# Recognition of a Lar family protein by an antibody Fv

The target was a restriction alleviation protein of the Lar family from Acutalibacter, possibly a single domain of the full protein.

Target sequence: MVELKSCPFCGGKAVVKTSSNSVDHCGLFSQLHSVSCSKCGATTSKTYKSEFRRDIDGFHVIHDGYEEAATDWNRRATE

Starting Fv: VH: DVQLQESGPSLVKPSQTLSLTCSVTGDSISSDDWSWIRKFPGNRLEYMGYVNDEDRAYYNPSLKSRISITRDTSKNQYYLDLNSVTTEDTATYYCANGDLDYWGQGTLVTVSA VL: DIVLTQSPATLSVTPGNSVSLSCRASQSIYTFLHWYQQKSHESPRLLIKYADQLESGIPSRFSGSGSGTDFTLSINSVETEDFGMYFCQQVFGIIHTFGGGTKLEIK

Predicted complex (target, then binder):
């Protein structure tokens, strides 16, 4: 798991927010992610999508949007 | 409002089959997954398995083919059968929907000679 | 099997203080973790879905965080009705296993 850097604006703790659980007609499970500062509310302007397919062995990851959101946040924090 | 209620015997002898019924009201069982969960003395929870909207069932490997979960959409009920019970199967049994956001009240089943 | 380890086993707290409960998975389950509360003689009550999504009707003093293998349930300003058992559950695998629970009790 990618660790989130502190907020570049106030130094507060950053958290990933996950929302919007959806399943399409083909069994694709999707979630949306963003990162925000718990102190000042600064947030990534983009949301990132995770995609999973359910089969007989459980969920299989297609795309990990959670990690993308964390990476994007950390890039902005170093700039 | 979706409501679930477990029914069946409270006492079962070792080596017999434990059979429980979950009656669902307030929604049709045809379009969701339906689960059985049990709570042992000592507060450990075990997910036993579920039956899906295509009548396929999926079981905890710890129960090894002793378990059967079936449904009857015309009665809006689904069922648990657990074969060859022992005293270690003594637990409170819960029915719940697939997302476990609706639970029955639970029924204590004691396995004793 | 995906094993969930909850810690501590028991947590004593004075009402008004805040607490955090830990759940660790034996492999990555991404965000596929739910939290439940169970009070004496009641059925489990779903609090948090998918690591951080608060269920409708659950007080905002409850929150969840984490992804991968490490997850936390936080309760800000514990109230007397919050005492009881707390369970995490993974829903990533085909069989949705539970953690061993944390008992939250009055100090």
């Amino acid at each position: 798991m990618v660790e989130l850097k502190s907020c570049p604006f106030c130094g507060g703790k950053a958290v990933v927010k996950t929302s919007s659980n959806s399943v399409d007609h083909c069994g694709l499970f999707s979630q949306l992610h963003s990162v925000s500062c718990s102190k000042c509310g600064a947030t990534t302007s983009k949301t990132y999508k995770s995609e999973f397919r359910r089969d007989i062995d459980g969920f299989h990851v297609i795309h990990d949007g959670y990690e993308e959101a964390a990476t994007d946040w950390n890039r902005r924090a170093t700039e | 409002d979706v409501q679930l209620q477990e029914s069946g015997p409270s006492l079962v002898k070792p080596s017999q089959t434990l059979s429980l019924t979950c009656s669902v009201t307030g929604d049709s069982i045809s379009s969701d997954d339906w689960s059985w969960i049990r709570k042992f003395p000592g507060n450990r929870l075990e997910y036993m398995g579920y039956v899906n909207d295509e009548d396929r069932a999926y079981y905890n490997p710890s129960l090894k083919s002793r378990i059967s979960i079936t449904r009857d959409t015309s009665k809006n009920q689904y069922y648990l059968d657990l074969n060859s019970v022992t005293t270690e199967d003594t637990a409170t049994y819960y029915c719940a929907n697939g997302d476990l956001d609706y639970w029955g009240q639970g029924t204590l089943v004691t396995v004793s000679a | 099997d995906i094993v969930l380890t909850q810690s501590p086993a028991t947590l004593s707290v004075t009402p008004g203080n805040s607490v955090s409960l830990s759940c660790r998975a034996s492999q990555s389950i991404y965000t596929f973790l739910h939290w439940y509360q169970q009070k004496s003689h009641e059925s489990p009550r779903l609090l948090i879905k998918y690591a951080d999504q608060l269920e409708s009707g659950i007080p905002s003093r409850f929150s969840g965080s984490g992804s991968g293998t490490d997850f936390t349930l936080s309760i800000n300003s514990v109230e007397t009705e919050d005492f009881g058992m707390y369970f995490c559950q993974q829903v990533f695998g085909i069989i949705h296993t539970f953690g061993g629970g944390t008992k939250l009790e009055i100090k």

The site lay mainly on β-strands, where the target's Phe29, Phe52, Phe59 and Val61 offered a nonpolar surface. Around it were the polar Thr18, Asn21, Gln31 and Asp64, a helical Tyr66, and a loop carrying Ile56 and Asp57. The starting Fv engaged this site through its light chain.

All structures and binding outcomes here came from computational prediction, and none was measured experimentally. Antibody residues are marked HC (heavy chain) or LC (light chain) and numbered sequentially along each chain; unmarked residues belong to the target. Each mutant was built on and compared with the working design, the best up to that point.

## HC Asp33→Ser and LC Tyr30→Pro

The mutant carrying HC Asp33→Ser and LC Tyr30→Pro ranked lower than the starting design. HC Asp33 had made no stable contact, whereas LC Tyr30, in CDR-L1, had rested against Phe52, Val61 and Asp64. The mutant could not be placed reliably. Loss of the aromatic ring was a plausible cause, though the substitutions were not separated.

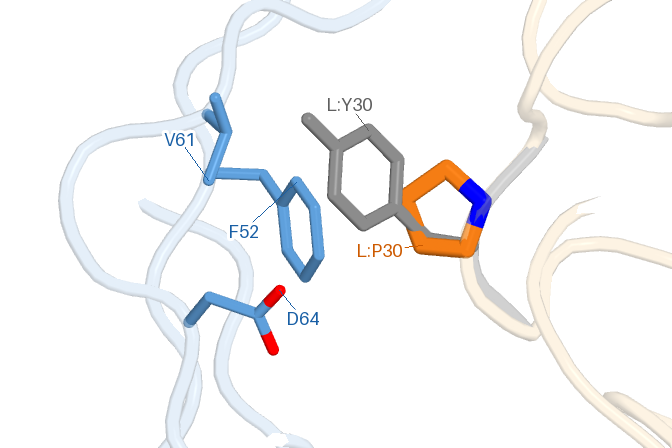
LC Tyr30→Pro overlaid on the earlier pose near Phe52, Val61 and Asp64, with the old side chain gray, the new one orange and target residues blue. These views use one predicted model apiece and draw its polar contacts as dashes; the description keeps to bonds found in a majority of the models.

## LC Tyr50→Asn and LC Gly93→Arg

Together, LC Tyr50→Asn and LC Gly93→Arg were predicted to weaken binding. LC Tyr50 in CDR-L2 had covered Asn21 and Phe29, while LC Gly93 in CDR-L3 only grazed Asp57 and Gly58. No dependable pose emerged. A small amide might cover Phe29 poorly, but the arginine could also have contributed.

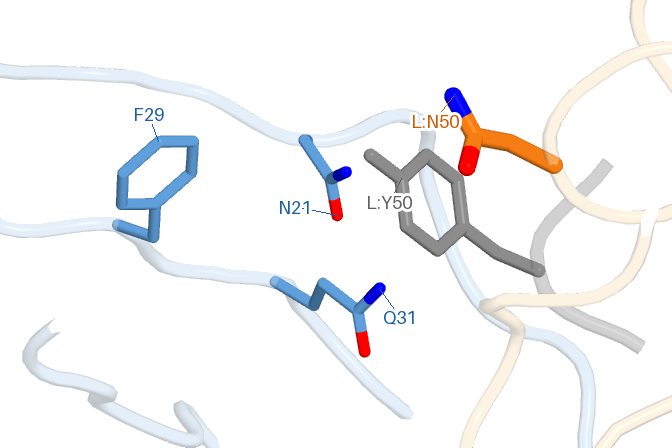
LC Tyr50→Asn beside Asn21, Phe29 and Gln31.

## LC Thr31→Trp and LC Asp52→Tyr

The pairing of LC Thr31→Trp with LC Asp52→Tyr underperformed in silico. LC Thr31 had hydrogen-bonded to Gln31 and leaned on Tyr66, and LC Asp52 had bonded to the Thr18 backbone. The mutant's placement was uncertain, and two large rings may have crowded an area previously fitted by short side chains.

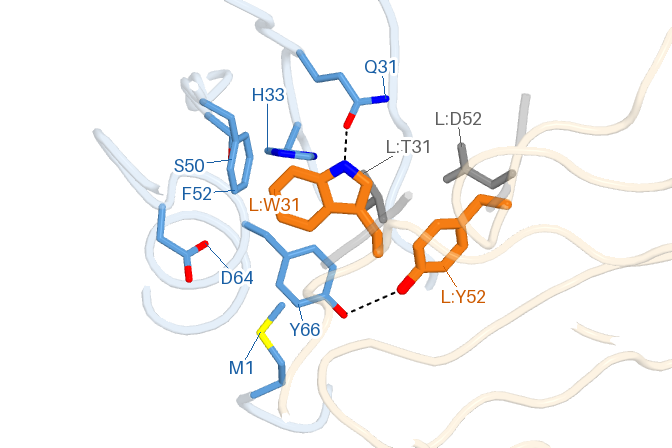
LC Thr31→Trp and LC Asp52→Tyr, with target residues including Gln31, His33 and Tyr66.

## HC Tyr58→Asp and LC Ile94→Thr

HC Tyr58→Asp with LC Ile94→Thr was predicted to be tolerated, ranking about level with the working design, which was retained. HC Tyr58 had brushed Ile56, and LC Ile94 had packed against Ile56 and Asp57. Both replacements were smaller and more polar, but without a trustworthy pose the contacts could not explain the tie.

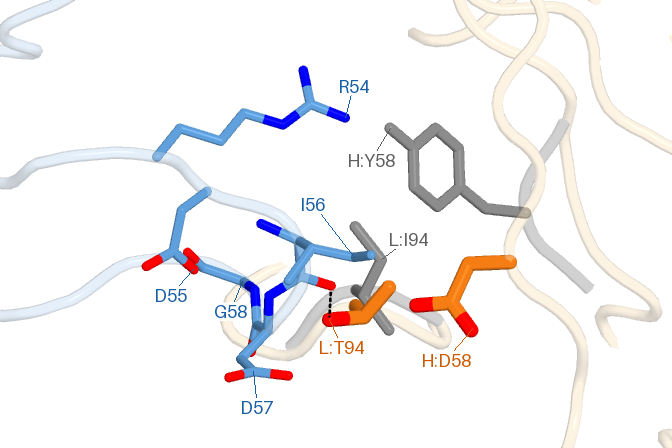
HC Tyr58→Asp and LC Ile94→Thr by the target segment from Arg54 to Gly58.

## LC Phe32→Trp

On its own, LC Phe32→Trp was predicted to be damaging. The phenylalanine in CDR-L1 had nestled among Phe29, Phe52 and Phe59, and the tryptophan mutant had no well-defined pose. Aromatic character was apparently insufficient, perhaps because the larger indole did not fit this cluster.

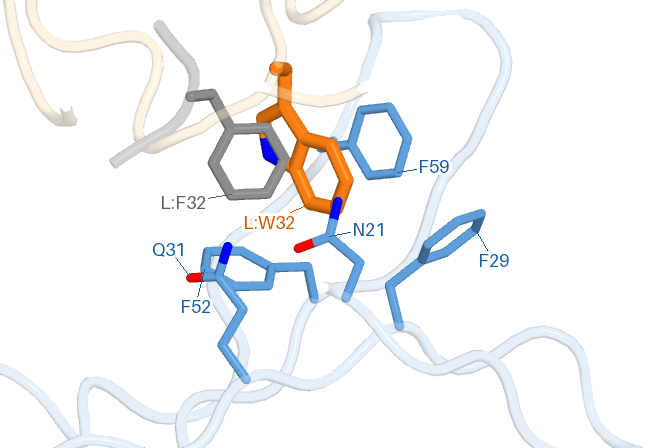
LC Phe32→Trp among target residues including Phe29, Phe52 and Phe59.

## LC Val91→Ala and LC Ile94→Met

LC Val91→Ala and LC Ile94→Met together ranked higher, and this mutant became the working design. LC Ala91 grazed Phe59 as the valine had. LC Met94 kept the packing on Ile56 and Asp57 and added a backbone-to-backbone hydrogen bond with Asp57, while LC Asp52 gained contact with Lys17. An unbranched side chain may have let CDR-L3 settle against the target loop, although neither substitution was tested alone.

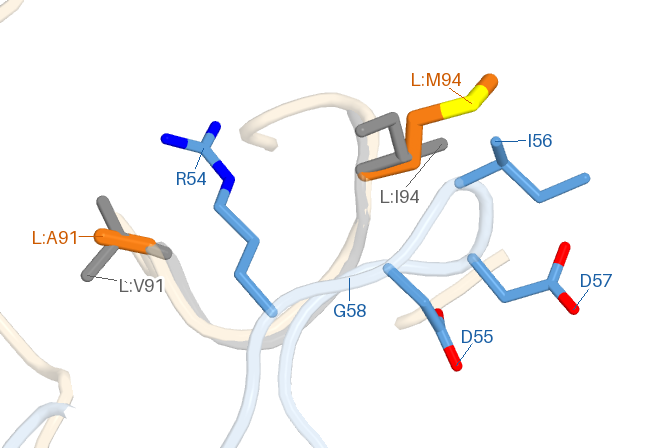
LC Val91→Ala and LC Ile94→Met, with the target segment from Arg54 to Gly58.

## LC Tyr30→Asn and LC Phe92→Leu

Combining LC Tyr30→Asn with LC Phe92→Leu was predicted to weaken binding greatly. LC Phe92 had packed on Phe52 and Phe59 and paired its backbone with that of Phe59, while LC Tyr30 had met Phe52 and Val61. The mutant lacked a credible pose, possibly because two rings had been withdrawn from the same nonpolar patch.

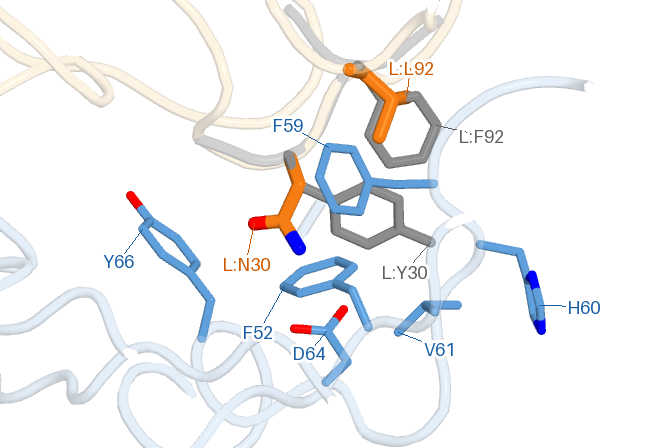
LC Tyr30→Asn and LC Phe92→Leu overlaid on the earlier pose near Phe52, Phe59, Val61 and Asp64.

## LC Thr31→Glu and LC Gln53→Asn

The mutant with LC Thr31→Glu and LC Gln53→Asn ranked far lower. LC Thr31 had contacted Gln31 and Tyr66, and LC Gln53 had hydrogen-bonded to Asn21 and the Thr18 backbone. The new arrangement remained unresolved. Glutamate could have brought unwelcome length and charge, and the shorter asparagine might have fallen short of its partners.

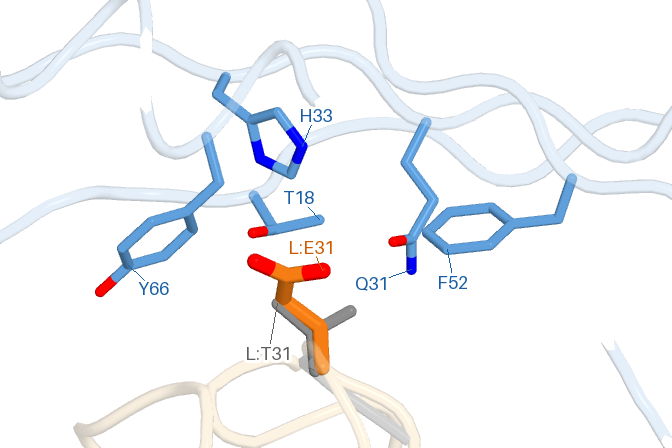
LC Thr31→Glu overlaid on the earlier pose near Thr18, Gln31 and Tyr66.

## LC Phe92→Trp and LC Gly93→Pro

LC Phe92→Trp plus LC Gly93→Pro underperformed badly in silico, and no reliable complex was obtained. These CDR-L3 positions had lain along Asp57, Gly58 and Phe59. Proline restricts the backbone and could have disturbed the neighboring hydrogen bond to Phe59, while tryptophan may have been too bulky against Phe52.

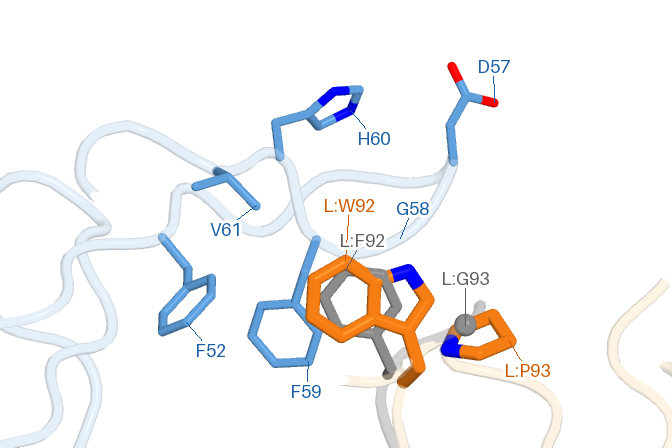
LC Phe92→Trp and LC Gly93→Pro near Phe52, Asp57, Gly58 and Phe59.

## LC Tyr30→Lys

The single substitution LC Tyr30→Lys was predicted to be severely damaging. Lysine could in principle have paired with Asp64, but the mutant found no convincing pose. The isolated change suggested that a flexible, charged chain could not replace the tyrosine's broad contact with Phe52 and Val61.

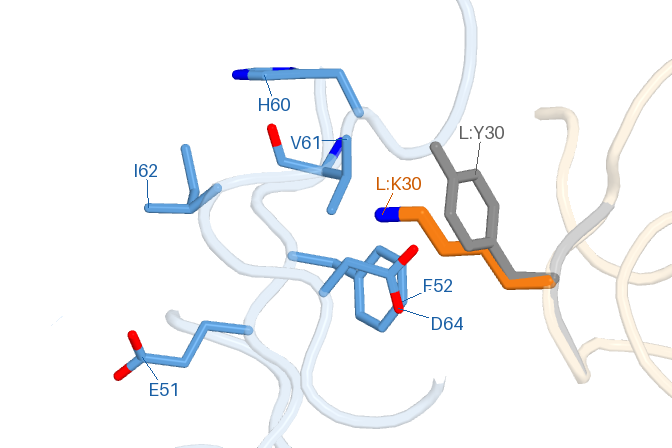
LC Tyr30→Lys overlaid on the earlier pose near Phe52, Val61 and Asp64.

## LC Tyr30→Met and LC Ala91→Val

With LC Tyr30→Met and LC Ala91→Val, the design ranked much lower. Its position on the target was again uncertain. The valine merely restored the starting residue near Phe59, so suspicion fell mainly on the methionine. Hydrophobicity without a flat ring seemed inadequate over Phe52 and Val61, though the reversion may have added to the loss.

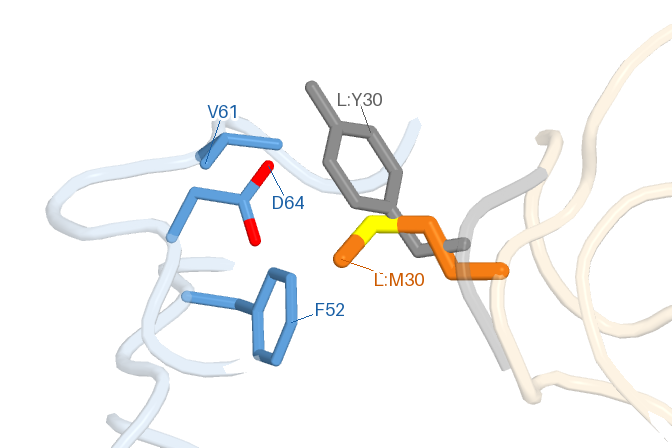
LC Tyr30→Met beside Phe52, Val61 and Asp64.

## LC Phe32→Ile

LC Phe32→Ile was predicted to weaken binding. The isoleucine still touched Phe59 but no longer reached Phe29 or Phe52. LC Phe92 gained Val61, while LC Tyr50 lost Asn21 and LC Asp52 lost its packing on Lys17 and Thr18. Since tryptophan had also ranked lower, the cluster appeared to select for phenylalanine's particular size and shape.

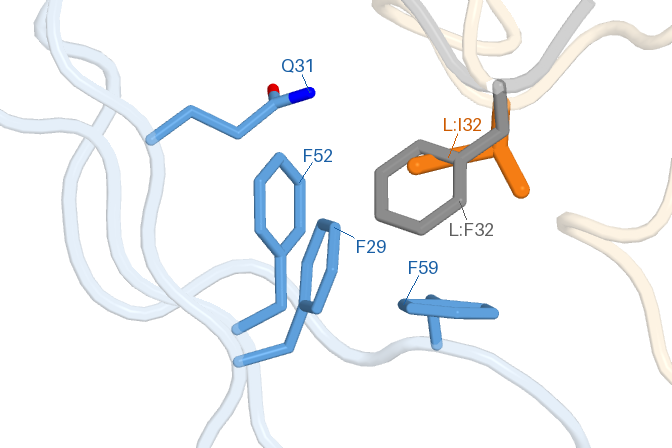
LC Phe32→Ile with Phe29, Gln31, Phe52 and Phe59.

## LC Asp52→Val

LC Asp52→Val outperformed the working design in silico and replaced it. Valine kept the packing on Thr18 but gave up the Lys17 contact and the hydrogen bond to the Thr18 backbone. LC Tyr50 and LC Gln53 both switched from Asn21 to Ser20. Burying a carboxylate costs hydration, so a compact neutral residue may have suited this strand better despite the lost bond.

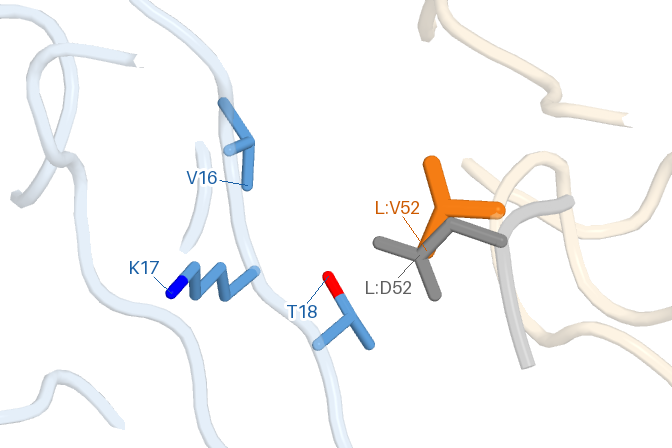
LC Asp52→Val beside Val16, Lys17 and Thr18.

## HC Arg56→Lys, LC Ala91→Gly and LC Phe92→Leu

The combination of HC Arg56→Lys, LC Ala91→Gly and LC Phe92→Leu left the ranking essentially unchanged and was not adopted. A faint HC contact with Ile56 disappeared, and LC Gly91 still grazed Phe59. LC Leu92 lost Phe52 but preserved both packing and backbone pairing with Phe59. This tolerance pointed to LC Tyr30→Asn as the likelier problem in the earlier leucine mutant, although the backgrounds differed.

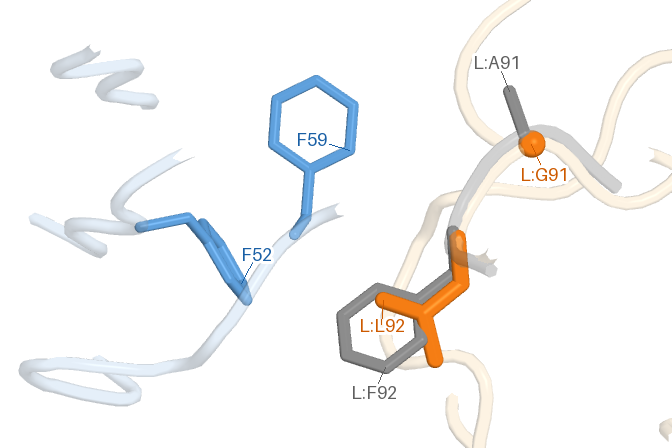
LC Ala91→Gly and LC Phe92→Leu near Phe52 and Phe59.

## HC Arg56→Leu and LC Phe32→Met

HC Arg56→Leu together with LC Phe32→Met ranked lower. HC Leu56 made no lasting contact, while LC Met32 reached Phe29, Phe52 and Phe59 as its predecessor had. HC Asp99 gained a salt bridge with Arg54, but LC Phe92 lost Phe52 and LC Tyr50 lost Ser20. A flexible thioether may have supported the cluster less well than a rigid ring, though its effect was not isolated.

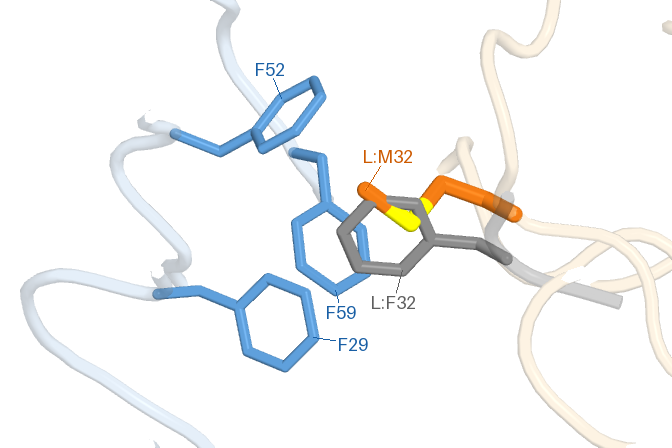
LC Phe32→Met with Phe29, Phe52 and Phe59.

## HC Ala57→Thr, LC Thr31→Ala and LC Val52→Asn

HC Ala57→Thr, LC Thr31→Ala and LC Val52→Asn were jointly predicted to strengthen binding, and all three were carried forward. The pose shifted. LC Ala31 packed on Thr18 instead of Tyr66 and bonded to Gln31 through its backbone, while LC Asn52 restored the hydrogen bond to the Thr18 backbone without a charge.

In CDR-H2, HC Thr57 brushed Ile56, HC Tyr50 packed on Ile56 and bonded to its backbone, and HC Tyr58 met Asp57. In exchange, LC Gln53 lost Ser20, LC Ser67 lost its packing on Tyr66, and LC Met94 lost Ile56. The heavy chain's greater involvement may have helped, but no single substitution could be credited.

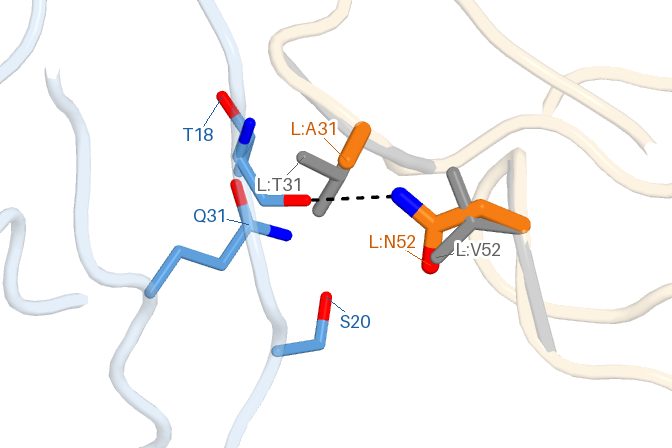
LC Thr31→Ala and LC Val52→Asn near Thr18, Ser20 and Gln31, with the earlier binder overlaid on the new pose.

## HC Gly98→Leu and LC Gly93→Lys

The pair HC Gly98→Leu and LC Gly93→Lys was predicted to be advantageous and entered the working design. HC Leu98 in CDR-H3 came into light contact with Arg54, and LC Lys93 only skimmed Asp57 and Gly58, like the glycine before it. LC Met94 gained packing on Arg54 and Gly58. The benefit may have been indirect, since replacing glycines can stiffen loops.

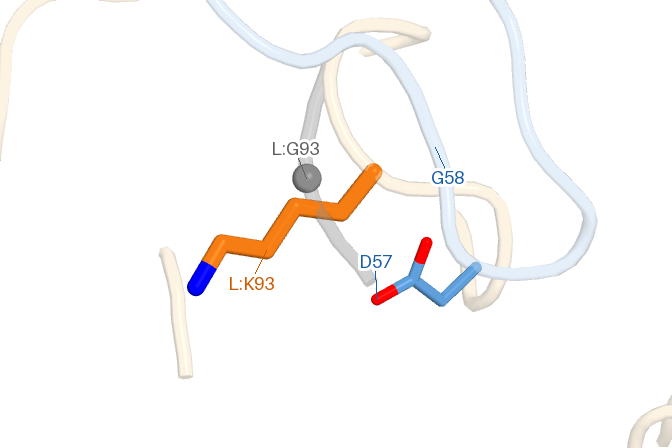
LC Gly93→Lys beside Asp57 and Gly58.

## LC Ser28→Arg

LC Ser28→Arg was predicted to be neutral, so the serine stayed. Where serine in CDR-L1 had just reached Met1, arginine packed on Met1 and Tyr66 and formed salt bridges with Asp64 and Glu67. LC Phe92 lost Val61, however. That loss, or competition from water for the salt bridges, may have offset the additions.

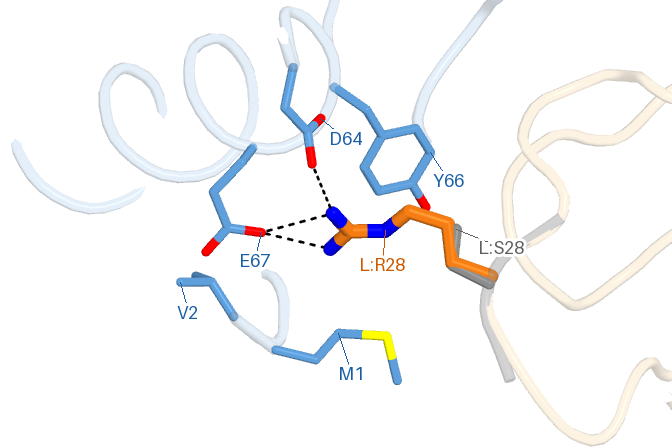
LC Ser28→Arg with Met1, Val2, Asp64, Tyr66 and Glu67.

## The final design

The best design overall was the mutant that introduced HC Leu98 and LC Lys93. It also carried HC Thr57, LC Ala31, LC Asn52, LC Ala91 and LC Met94. It ranked far higher than the starting Fv, and its interface was predicted with confidence.

Final Fv: VH: DVQLQESGPSLVKPSQTLSLTCSVTGDSISSDDWSWIRKFPGNRLEYMGYVNDEDRTYYNPSLKSRISITRDTSKNQYYLDLNSVTTEDTATYYCANLDLDYWGQGTLVTVSA VL: DIVLTQSPATLSVTPGNSVSLSCRASQSIYAFLHWYQQKSHESPRLLIKYANQLESGIPSRFSGSGSGTDFTLSINSVETEDFGMYFCQQAFKMIHTFGGGTKLEIK

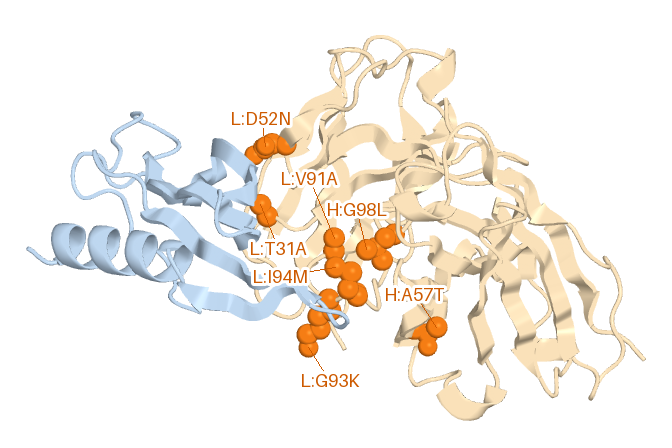
The final complex, with the target pale blue, the binder pale orange and side chains that differ from the start as orange spheres.

## What the target asked of a binder

The predictions favored an aromatic core against Phe52, Phe59 and Val61. LC Tyr30, which finally also hydrogen-bonded to Asp64, and LC Phe32 were never replaced without loss. LC Phe92 completed the core, although leucine was tolerated there in one combination that preserved backbone pairing with Phe59.

Beside Thr18, the predictions favored compact, uncharged residues: alanine at LC position 31 and valine or asparagine at LC position 52, with LC Tyr50 retained nearby. The segment from Arg54 to Phe59 was best served by LC Met94 and its backbone bond to Asp57, HC Tyr50 and HC Tyr58 against Ile56, and a salt bridge from HC Asp99 to Arg54.

The predictions argued against removing the ring at LC position 30 or resizing the one at LC position 32. On the weaker evidence of paired substitutions, they also disfavored bulk or negative charge at LC position 31, a large ring at LC position 52, and tryptophan with proline at LC positions 92 and 93. Extra salt bridges from LC position 28 brought no predicted advantage over a well-fitted core and backbone hydrogen bonds.